# Tuning a minibinder against tRNA 5-carboxymethoxyuridine methyltransferase

Let's begin with the surface that the binder covered on our target, tRNA 5-carboxymethoxyuridine methyltransferase. It took in several helices, parts of the strands and a spread of loops, with hydrophobic patches lying among acidic and basic side chains. Every structure and binding outcome here was computed, and none was measured.

The target sequence: MTKTDRNFDDISHKFAKNIYGTNKGKIREAIVWQELENILANYPADKPLTILDAGGGQGQIACRLAKLGHEITVCDISEQMLELARKQAEQENLQLNFIHCPIQDLEQFIKTQFDIVICHAVLEWVAEPIQIIQSLKKHLKQDGYLSLMFYNYHGLLFKTVTLGNFGYTQSGLAKRKKKTLSPDYPRDPNHVYQWLNQQNFEIINKTGIRVFHDYLTNKSKAETHFAELLAIEKQYCQTEPYINLARYILVTAKLLNAN

The starting design, a helical minibinder of 90 residues: MESLREFVERVARRRLREVSEDDEEGRRLLREVERIADRAEGMSDEELMLEVLKAAYEIFDEHAPRPVFRLFSEEPGLSGDVTRILIDLV

A model of the two together, with the target as the first chain:
Amino acid sequence: MTKTDRNFDDISHKFAKNIYGTNKGKIREAIVWQELENILANYPADKPLTILDAGGGQGQIACRLAKLGHEITVCDISEQMLELARKQAEQENLQLNFIHCPIQDLEQFIKTQFDIVICHAVLEWVAEPIQIIQSLKKHLKQDGYLSLMFYNYHGLLFKTVTLGNFGYTQSGLAKRKKKTLSPDYPRDPNHVYQWLNQQNFEIINKTGIRVFHDYLTNKSKAETHFAELLAIEKQYCQTEPYINLARYILVTAKLLNAN
Amino acid sequence: MESLREFVERVARRRLREVSEDDEEGRRLLREVERIADRAEGMSDEELMLEVLKAAYEIFDEHAPRPVFRLFSEEPGLSGDVTRILIDLV
Repeated sequence: MTKTDRNFDDISHKFAKNIYGTNKGKIREAIVWQELENILANYPADKPLTILDAGGGQGQIACRLAKLGHEITVCDISEQMLELARKQAEQENLQLNFIHCPIQDLEQFIKTQFDIVICHAVLEWVAEPIQIIQSLKKHLKQDGYLSLMFYNYHGLLFKTVTLGNFGYTQSGLAKRKKKTLSPDYPRDPNHVYQWLNQQNFEIINKTGIRVFHDYLTNKSKAETHFAELLAIEKQYCQTEPYINLARYILVTAKLLNAN
Repeated sequence: MESLREFVERVARRRLREVSEDDEEGRRLLREVERIADRAEGMSDEELMLEVLKAAYEIFDEHAPRPVFRLFSEEPGLSGDVTRILIDLV
């Protein structure tokens, strides 16, 4: 048995299968997809929709929606993230539209209004979140749905403090050297809800992504009892107070008729 | 002239001194990257970046690989090589 027969192709398959965080990713994928299906259920089952995935990252959700026959546009400020999404689309023989731009500049590239706009894990990276929400609104049809997921400040604070990392401070901006690796702006959910209301969105529901998982004292249970944990995550993901303990909060919102 | 291992180690050490004190996840990644580079003698460039990616997914989950791109893309030198390897691995 030689190690050369197990070099790059074997390593790639093992890496894809064994990426650490698969339990976290499985919970997120299951619950996010469940909410996207709830949005899709508002439309005829066989009607192709136009969907914008703003800040779409690696393109997993975009490709999954494209497989259902929907017309998908992905934008991202990061060329590297778009390259990942292009690679996935090519591997699956899917055609998506890709636009390399910040979300706030998207109107310079397209004038399209979409049936559904997705914006997941973006707001925590941007200094001007209201501008992002306003840009998303411009590209959403009347009565269209926004799927907005953001990094939850309350969950981060609670986890950080209960782990004993008392050095967490808001004043990190004063020491910031433009070199942070984590998101700069974990979001207070009440601020996000207020911004959505101010932009004429009706919040349909709020869903916590990982409301319990990150707090398990016996972390091996997430692997050995994953089905039970996932069922419990699904059971409580829309229940107060647990939503505010989530790592991410996913808001499903509908754009009301223009005033 | 500079190996990828040397580039990764140099960037991790420098960024650890510069990163915000309250960026706990970023600091944790940088410490792991430095540790990985210290142990990486004999690793291929792909093996090294695989270990870096594993650390990033453990720490950042949904946000990975953005922090890894953010770590290296601002650095002169081998950032293009790192980007190419990361795209091929993911």

In each trial, a script made replacements in the best design so far, which I'll call the reference.

## Trial 1: Asparagine in place of Asp23, tryptophan in place of Arg66

The predicted verdict on this pair was greatly reduced binding, and it was dropped. In the reference, the binder's loop residue Asp23 hydrogen-bonded to target Leu181 and Ser182. Arg66, on binder helix 4, formed a salt bridge with target Asp76 and lay against Met81 and Trp125. The variant could not be placed reliably. Tryptophan cannot form that bridge, but either replacement could have been responsible.

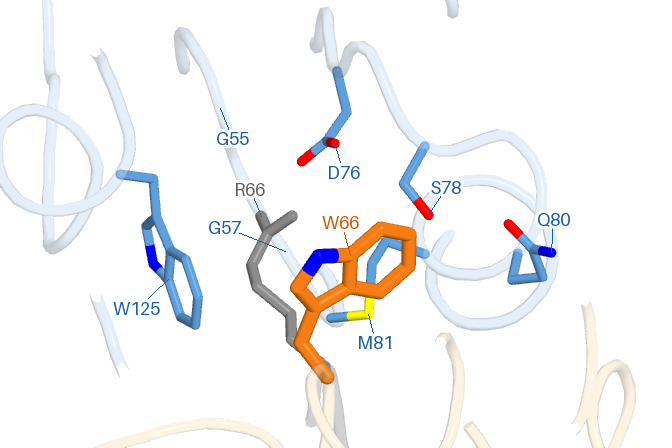
Tryptophan in place of Arg66, laid onto the earlier pose near target Asp76, Met81 and Trp125, with the old side chain gray, the new one orange and target residues blue. Here and below, any dashes link polar atoms that lie close in one sampled model; only those that persist from model to model count as bonds in the text.

## Trial 2: Proline in place of Phe60, glycine in place of Asp61

The modelled effect was reduced target engagement, so the reference stayed. Phe60, ending binder helix 3, had rested on target Leu181 and Ser182, while its loop neighbour Asp61 formed salt bridges with target Arg28 and Arg210. No dependable complex emerged. Proline may have distorted the helix, and glycine removed a charge, but this trial could not separate those effects.

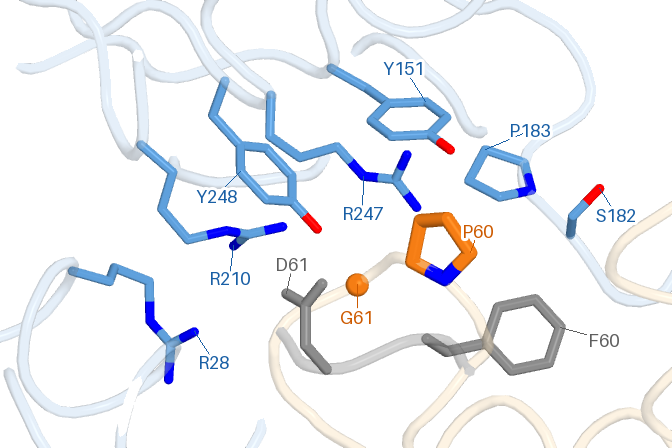
Proline and glycine in place of Phe60 and Asp61, laid onto the earlier pose near target Arg28, Ser182 and Arg210.

## Trial 3: Leucine in place of Tyr57, alanine in place of Phe60

As a result of these replacements, predicted affinity fell sharply, and neither was kept. Binder Tyr57 had packed against target Ile19 and hydrogen-bonded to Gln58. The new contacts were uncertain, but removing this ring along with that of Phe60 plausibly left helix 3 fitting the target poorly.

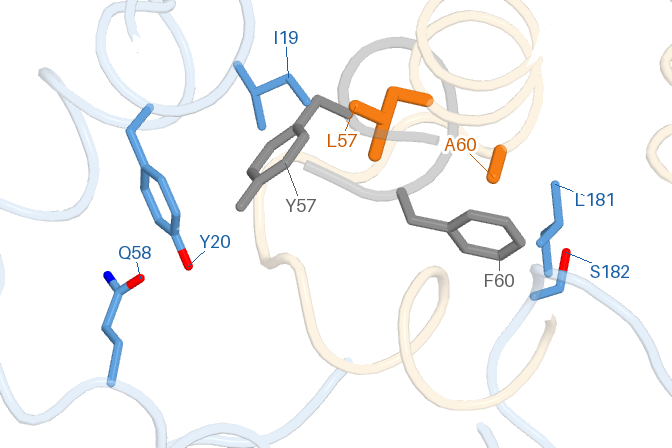
Leucine and alanine in place of Tyr57 and Phe60, with target Ile19, Gln58, Leu181 and Ser182.

## Trial 4: Leucine in place of Tyr57

Once this replacement was made alone, the binder was expected to grip more loosely than the reference, and it was set aside. Its position was again unclear. Leucine offers neither tyrosine's broad ring for target Ile19 nor its hydroxyl for hydrogen bonding. The loss was milder than in trial 3, suggesting that alanine at binder position 60 had added harm there.

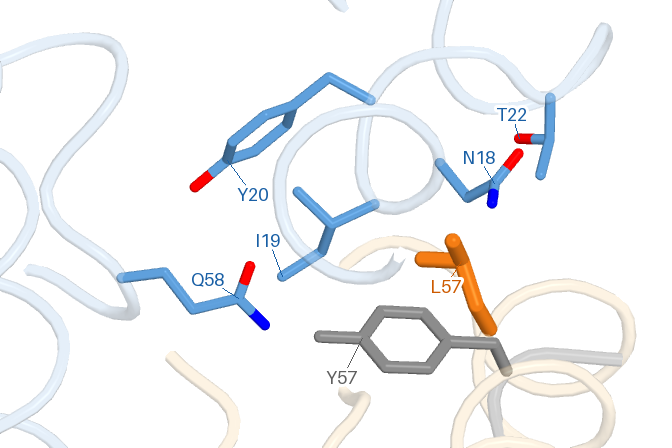
Leucine in place of Tyr57, near target Ile19, Tyr20 and Gln58.

## Trial 5: Aspartate in place of Glu58

In terms of predicted binding, aspartate left the binder on par with the reference, which was retained. Before and after, this helix 3 residue hydrogen-bonded to target Lys24 through its own backbone, so side-chain length probably mattered little.

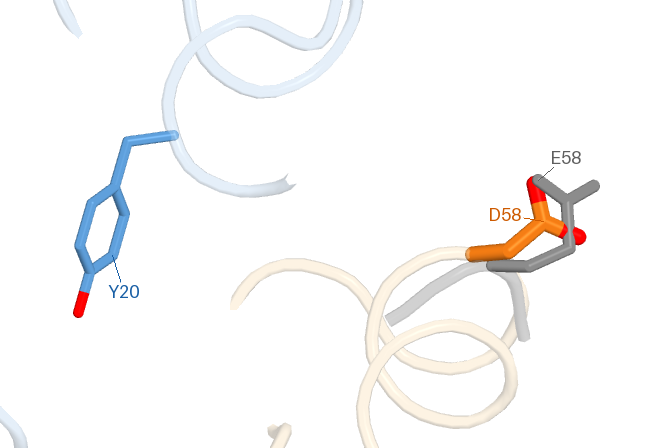
Aspartate in place of Glu58, beside target Tyr20.

## Trial 6: Glycine in place of Asp61, leucine in place of Pro65

The computed verdict was essentially unchanged binding, and the pair was not adopted. Binder Gly61 lost the salt bridges to target Arg28 and Arg210 and only grazed Lys24. On helix 4, Pro65 had touched target Gln58, Met81 and Leu84, whereas leucine kept only Met81. Unless leucine compensated, those bridges were dispensable, which casts suspicion on the proline in trial 2.

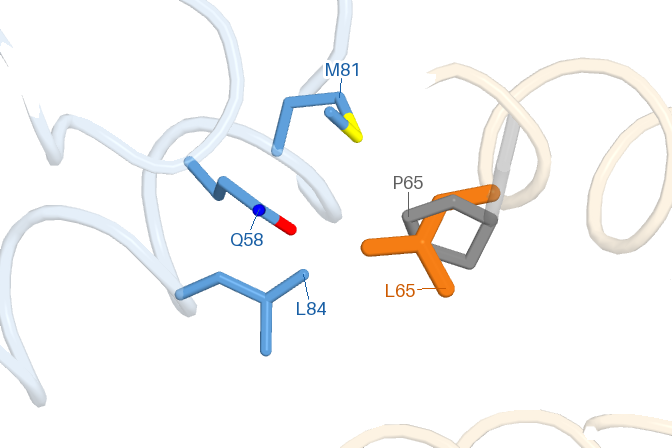
Leucine in place of Pro65, with target Gln58, Met81 and Leu84.

## Trial 7: Threonine in place of Asp88

Modelled target engagement was comparable to that of the reference, which stood. Threonine, on binder helix 5, preserved aspartate's backbone hydrogen bond to target Lys87, added another to Ser12 and leaned on Phe8. Notice that the extra contacts brought no clear predicted gain.

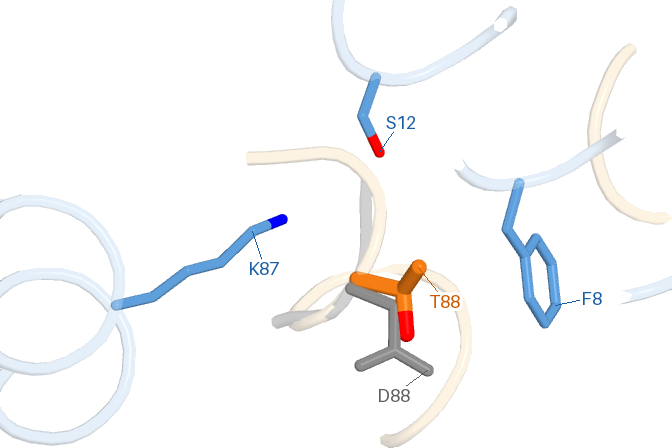
Threonine in place of Asp88, with target Phe8, Ser12 and Lys87.

## Trial 8: Isoleucine in place of Glu58

With this replacement, predicted affinity held, and the reference remained. The binder's backbone hydrogen bond to target Lys24 survived even with a branched, uncharged side chain. As in trial 5, the backbone seemed to do the work.

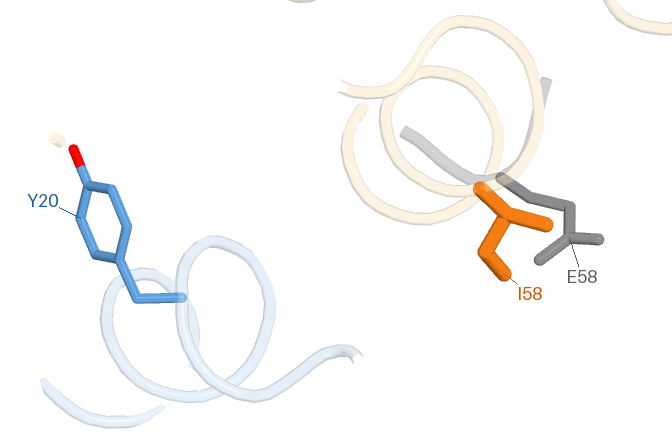
Isoleucine in place of Glu58, beside target Tyr20.

## Trial 9: Histidine in place of Arg66

Once histidine was in, the predicted grip was far looser than the reference's, and the variant was discarded. It had no trustworthy placement. Histidine is shorter than arginine and mostly neutral, so it probably could not reach past target Met81 and Trp125 to pair with Asp76. This time, position 66 had been tested alone.

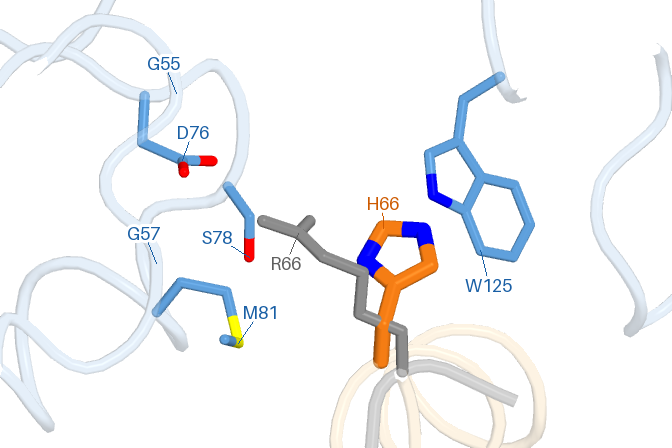
Histidine in place of Arg66, near target Asp76, Met81 and Trp125.

## Trial 10: Threonine in place of Leu50, isoleucine in place of Leu53

For binding the target, this pair was computed to be on par with the reference, and it was not carried forward. Both helix 3 leucines had rested against target Phe15, and so did their successors. That ring apparently accepted some variety in its partners.

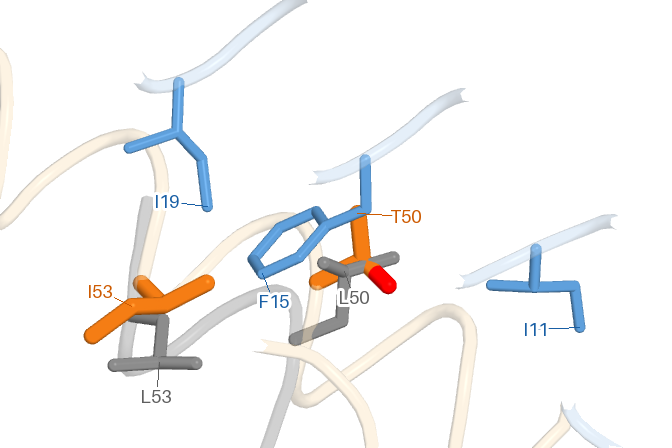
Threonine and isoleucine in place of Leu50 and Leu53, with target Ile11, Phe15 and Ile19.

## Trial 11: Tyrosine in place of Leu71

The verdict on tyrosine was much weaker predicted binding, so leucine stayed. Leu71, on binder helix 4, had made a hydrophobic contact with target Leu181. A larger ring with a polar tip may have crowded that target loop, although there was no reliable structure to confirm it.

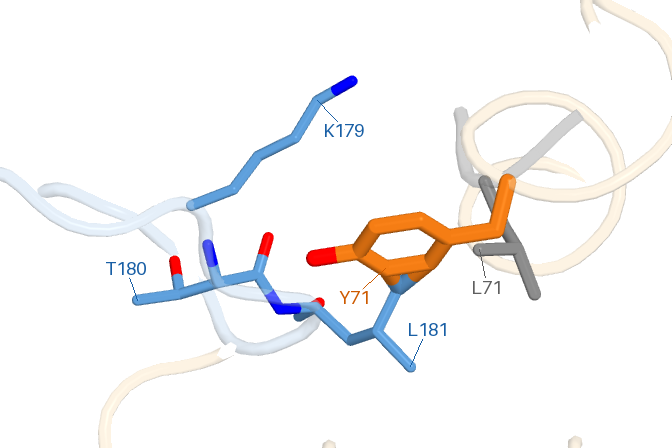
Tyrosine in place of Leu71, near target Lys179, Thr180 and Leu181.

## Trial 12: Threonine in place of Ser73, tyrosine in place of Ile87

The predicted effect was poorer target engagement, and both replacements were dropped. Ser73, in a binder loop, had only brushed target Gln80. Ile87, on helix 5, had nestled against target Glu83 and Leu84, with its backbone hydrogen-bonded to Lys87. Bulky tyrosine seemed the likelier cause, but the new arrangement was uncertain and neither change was tested alone.

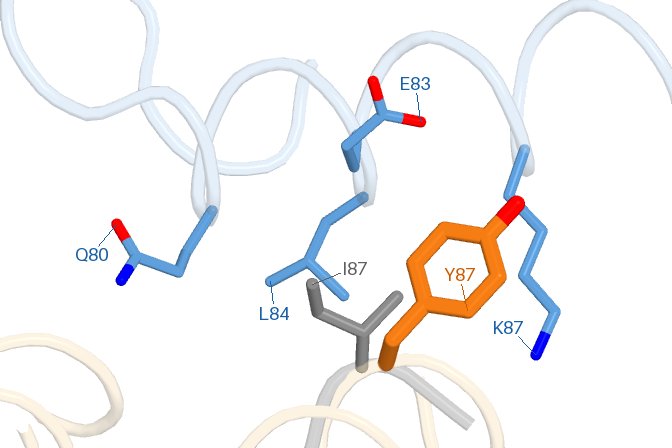
Tyrosine in place of Ile87, with target Gln80, Glu83, Leu84 and Lys87.

## Trial 13: Valine in place of Pro67

As a result of this replacement, predicted affinity rose greatly, and the variant became the reference. Valine touched target Leu181, just as proline had. Next door, binder Arg66 gained a hydrogen bond to the backbone of target Gly55, while contacts elsewhere disappeared, including binder Phe60's with Leu181. These shifts hardly explained so large a gain. Perhaps valine steadied helix 4 by supplying the backbone amide hydrogen that proline lacks.

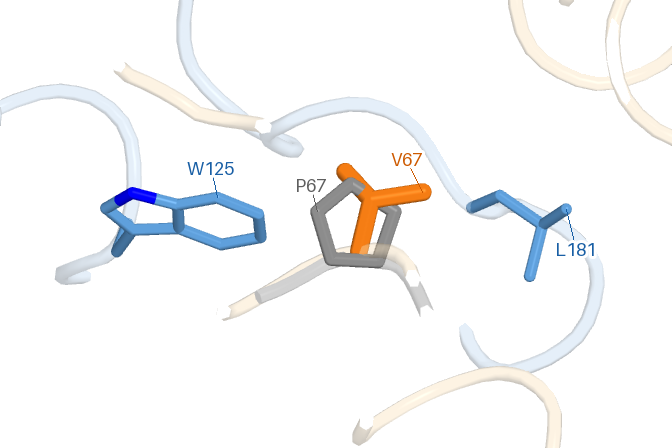
Valine in place of Pro67, near target Trp125 and Leu181.

## Trial 14: Lysine in place of Glu62, asparagine in place of Thr83

Once these joined Val67, the binder was predicted to grip more tightly than the reference, and both were kept. In the loop before helix 4, Glu62 had formed a salt bridge with target Arg28. Lysine put a like charge there instead, yet it kept contact with target Tyr248 and reached Ala121. Binder Val67 now also touched target Trp125, while position 83, on helix 5, still only skimmed target Gln80. Better packing may have outweighed the repulsion, but neither replacement could be credited alone.

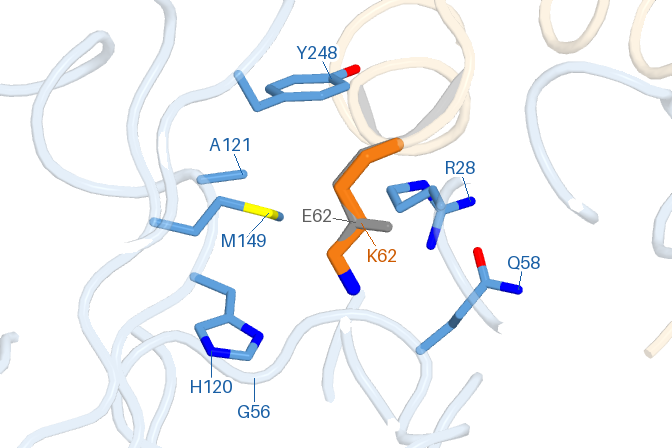
Lysine in place of Glu62, with target Arg28, Ala121 and Tyr248.

## The resulting design

The best design carried Lys62, Val67 and Asn83. It was predicted to bind far better than the start, with a confidently modelled interface.

Its sequence: MESLREFVERVARRRLREVSEDDEEGRRLLREVERIADRAEGMSDEELMLEVLKAAYEIFDKHAPRVVFRLFSEEPGLSGDVNRILIDLV

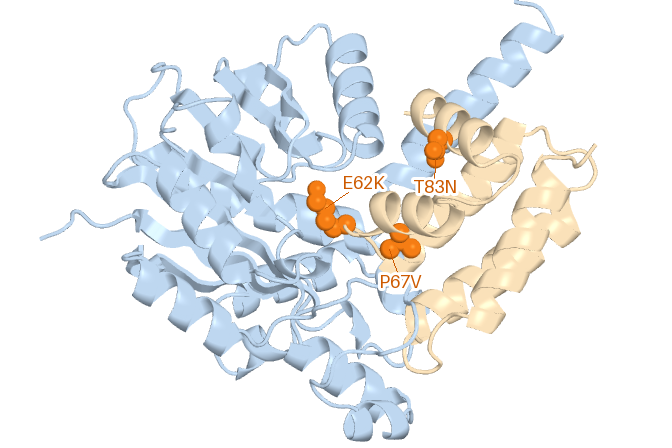
The whole final complex, with the target pale blue, the binder pale orange and side chains that differ from the start as orange spheres.

## What this target wanted from a binder

So what did the predictions favor? Above all, they favored a helix 4 with arginine at 66 to reach target Asp76, valine over proline at 67, and a compact hydrophobic leucine at 71 against target Leu181. Binder His63 and Arg70 also engaged the target extensively, but were never varied.

On helix 3, they favored tyrosine at 57 and probably phenylalanine at 60. Lysine at 62 and asparagine at 83 were favored as a pair. Binder positions 50, 53, 58 and 88 tolerated what was tried, as did 61 and 65 together, while Asp23 and Ile87 seemed prudent to keep, on evidence from paired replacements only.

The choices to avoid, by these predictions, were giving up the long, charged side chain at 66, putting a bulky tyrosine at 71 and stripping the aromatic rings from helix 3.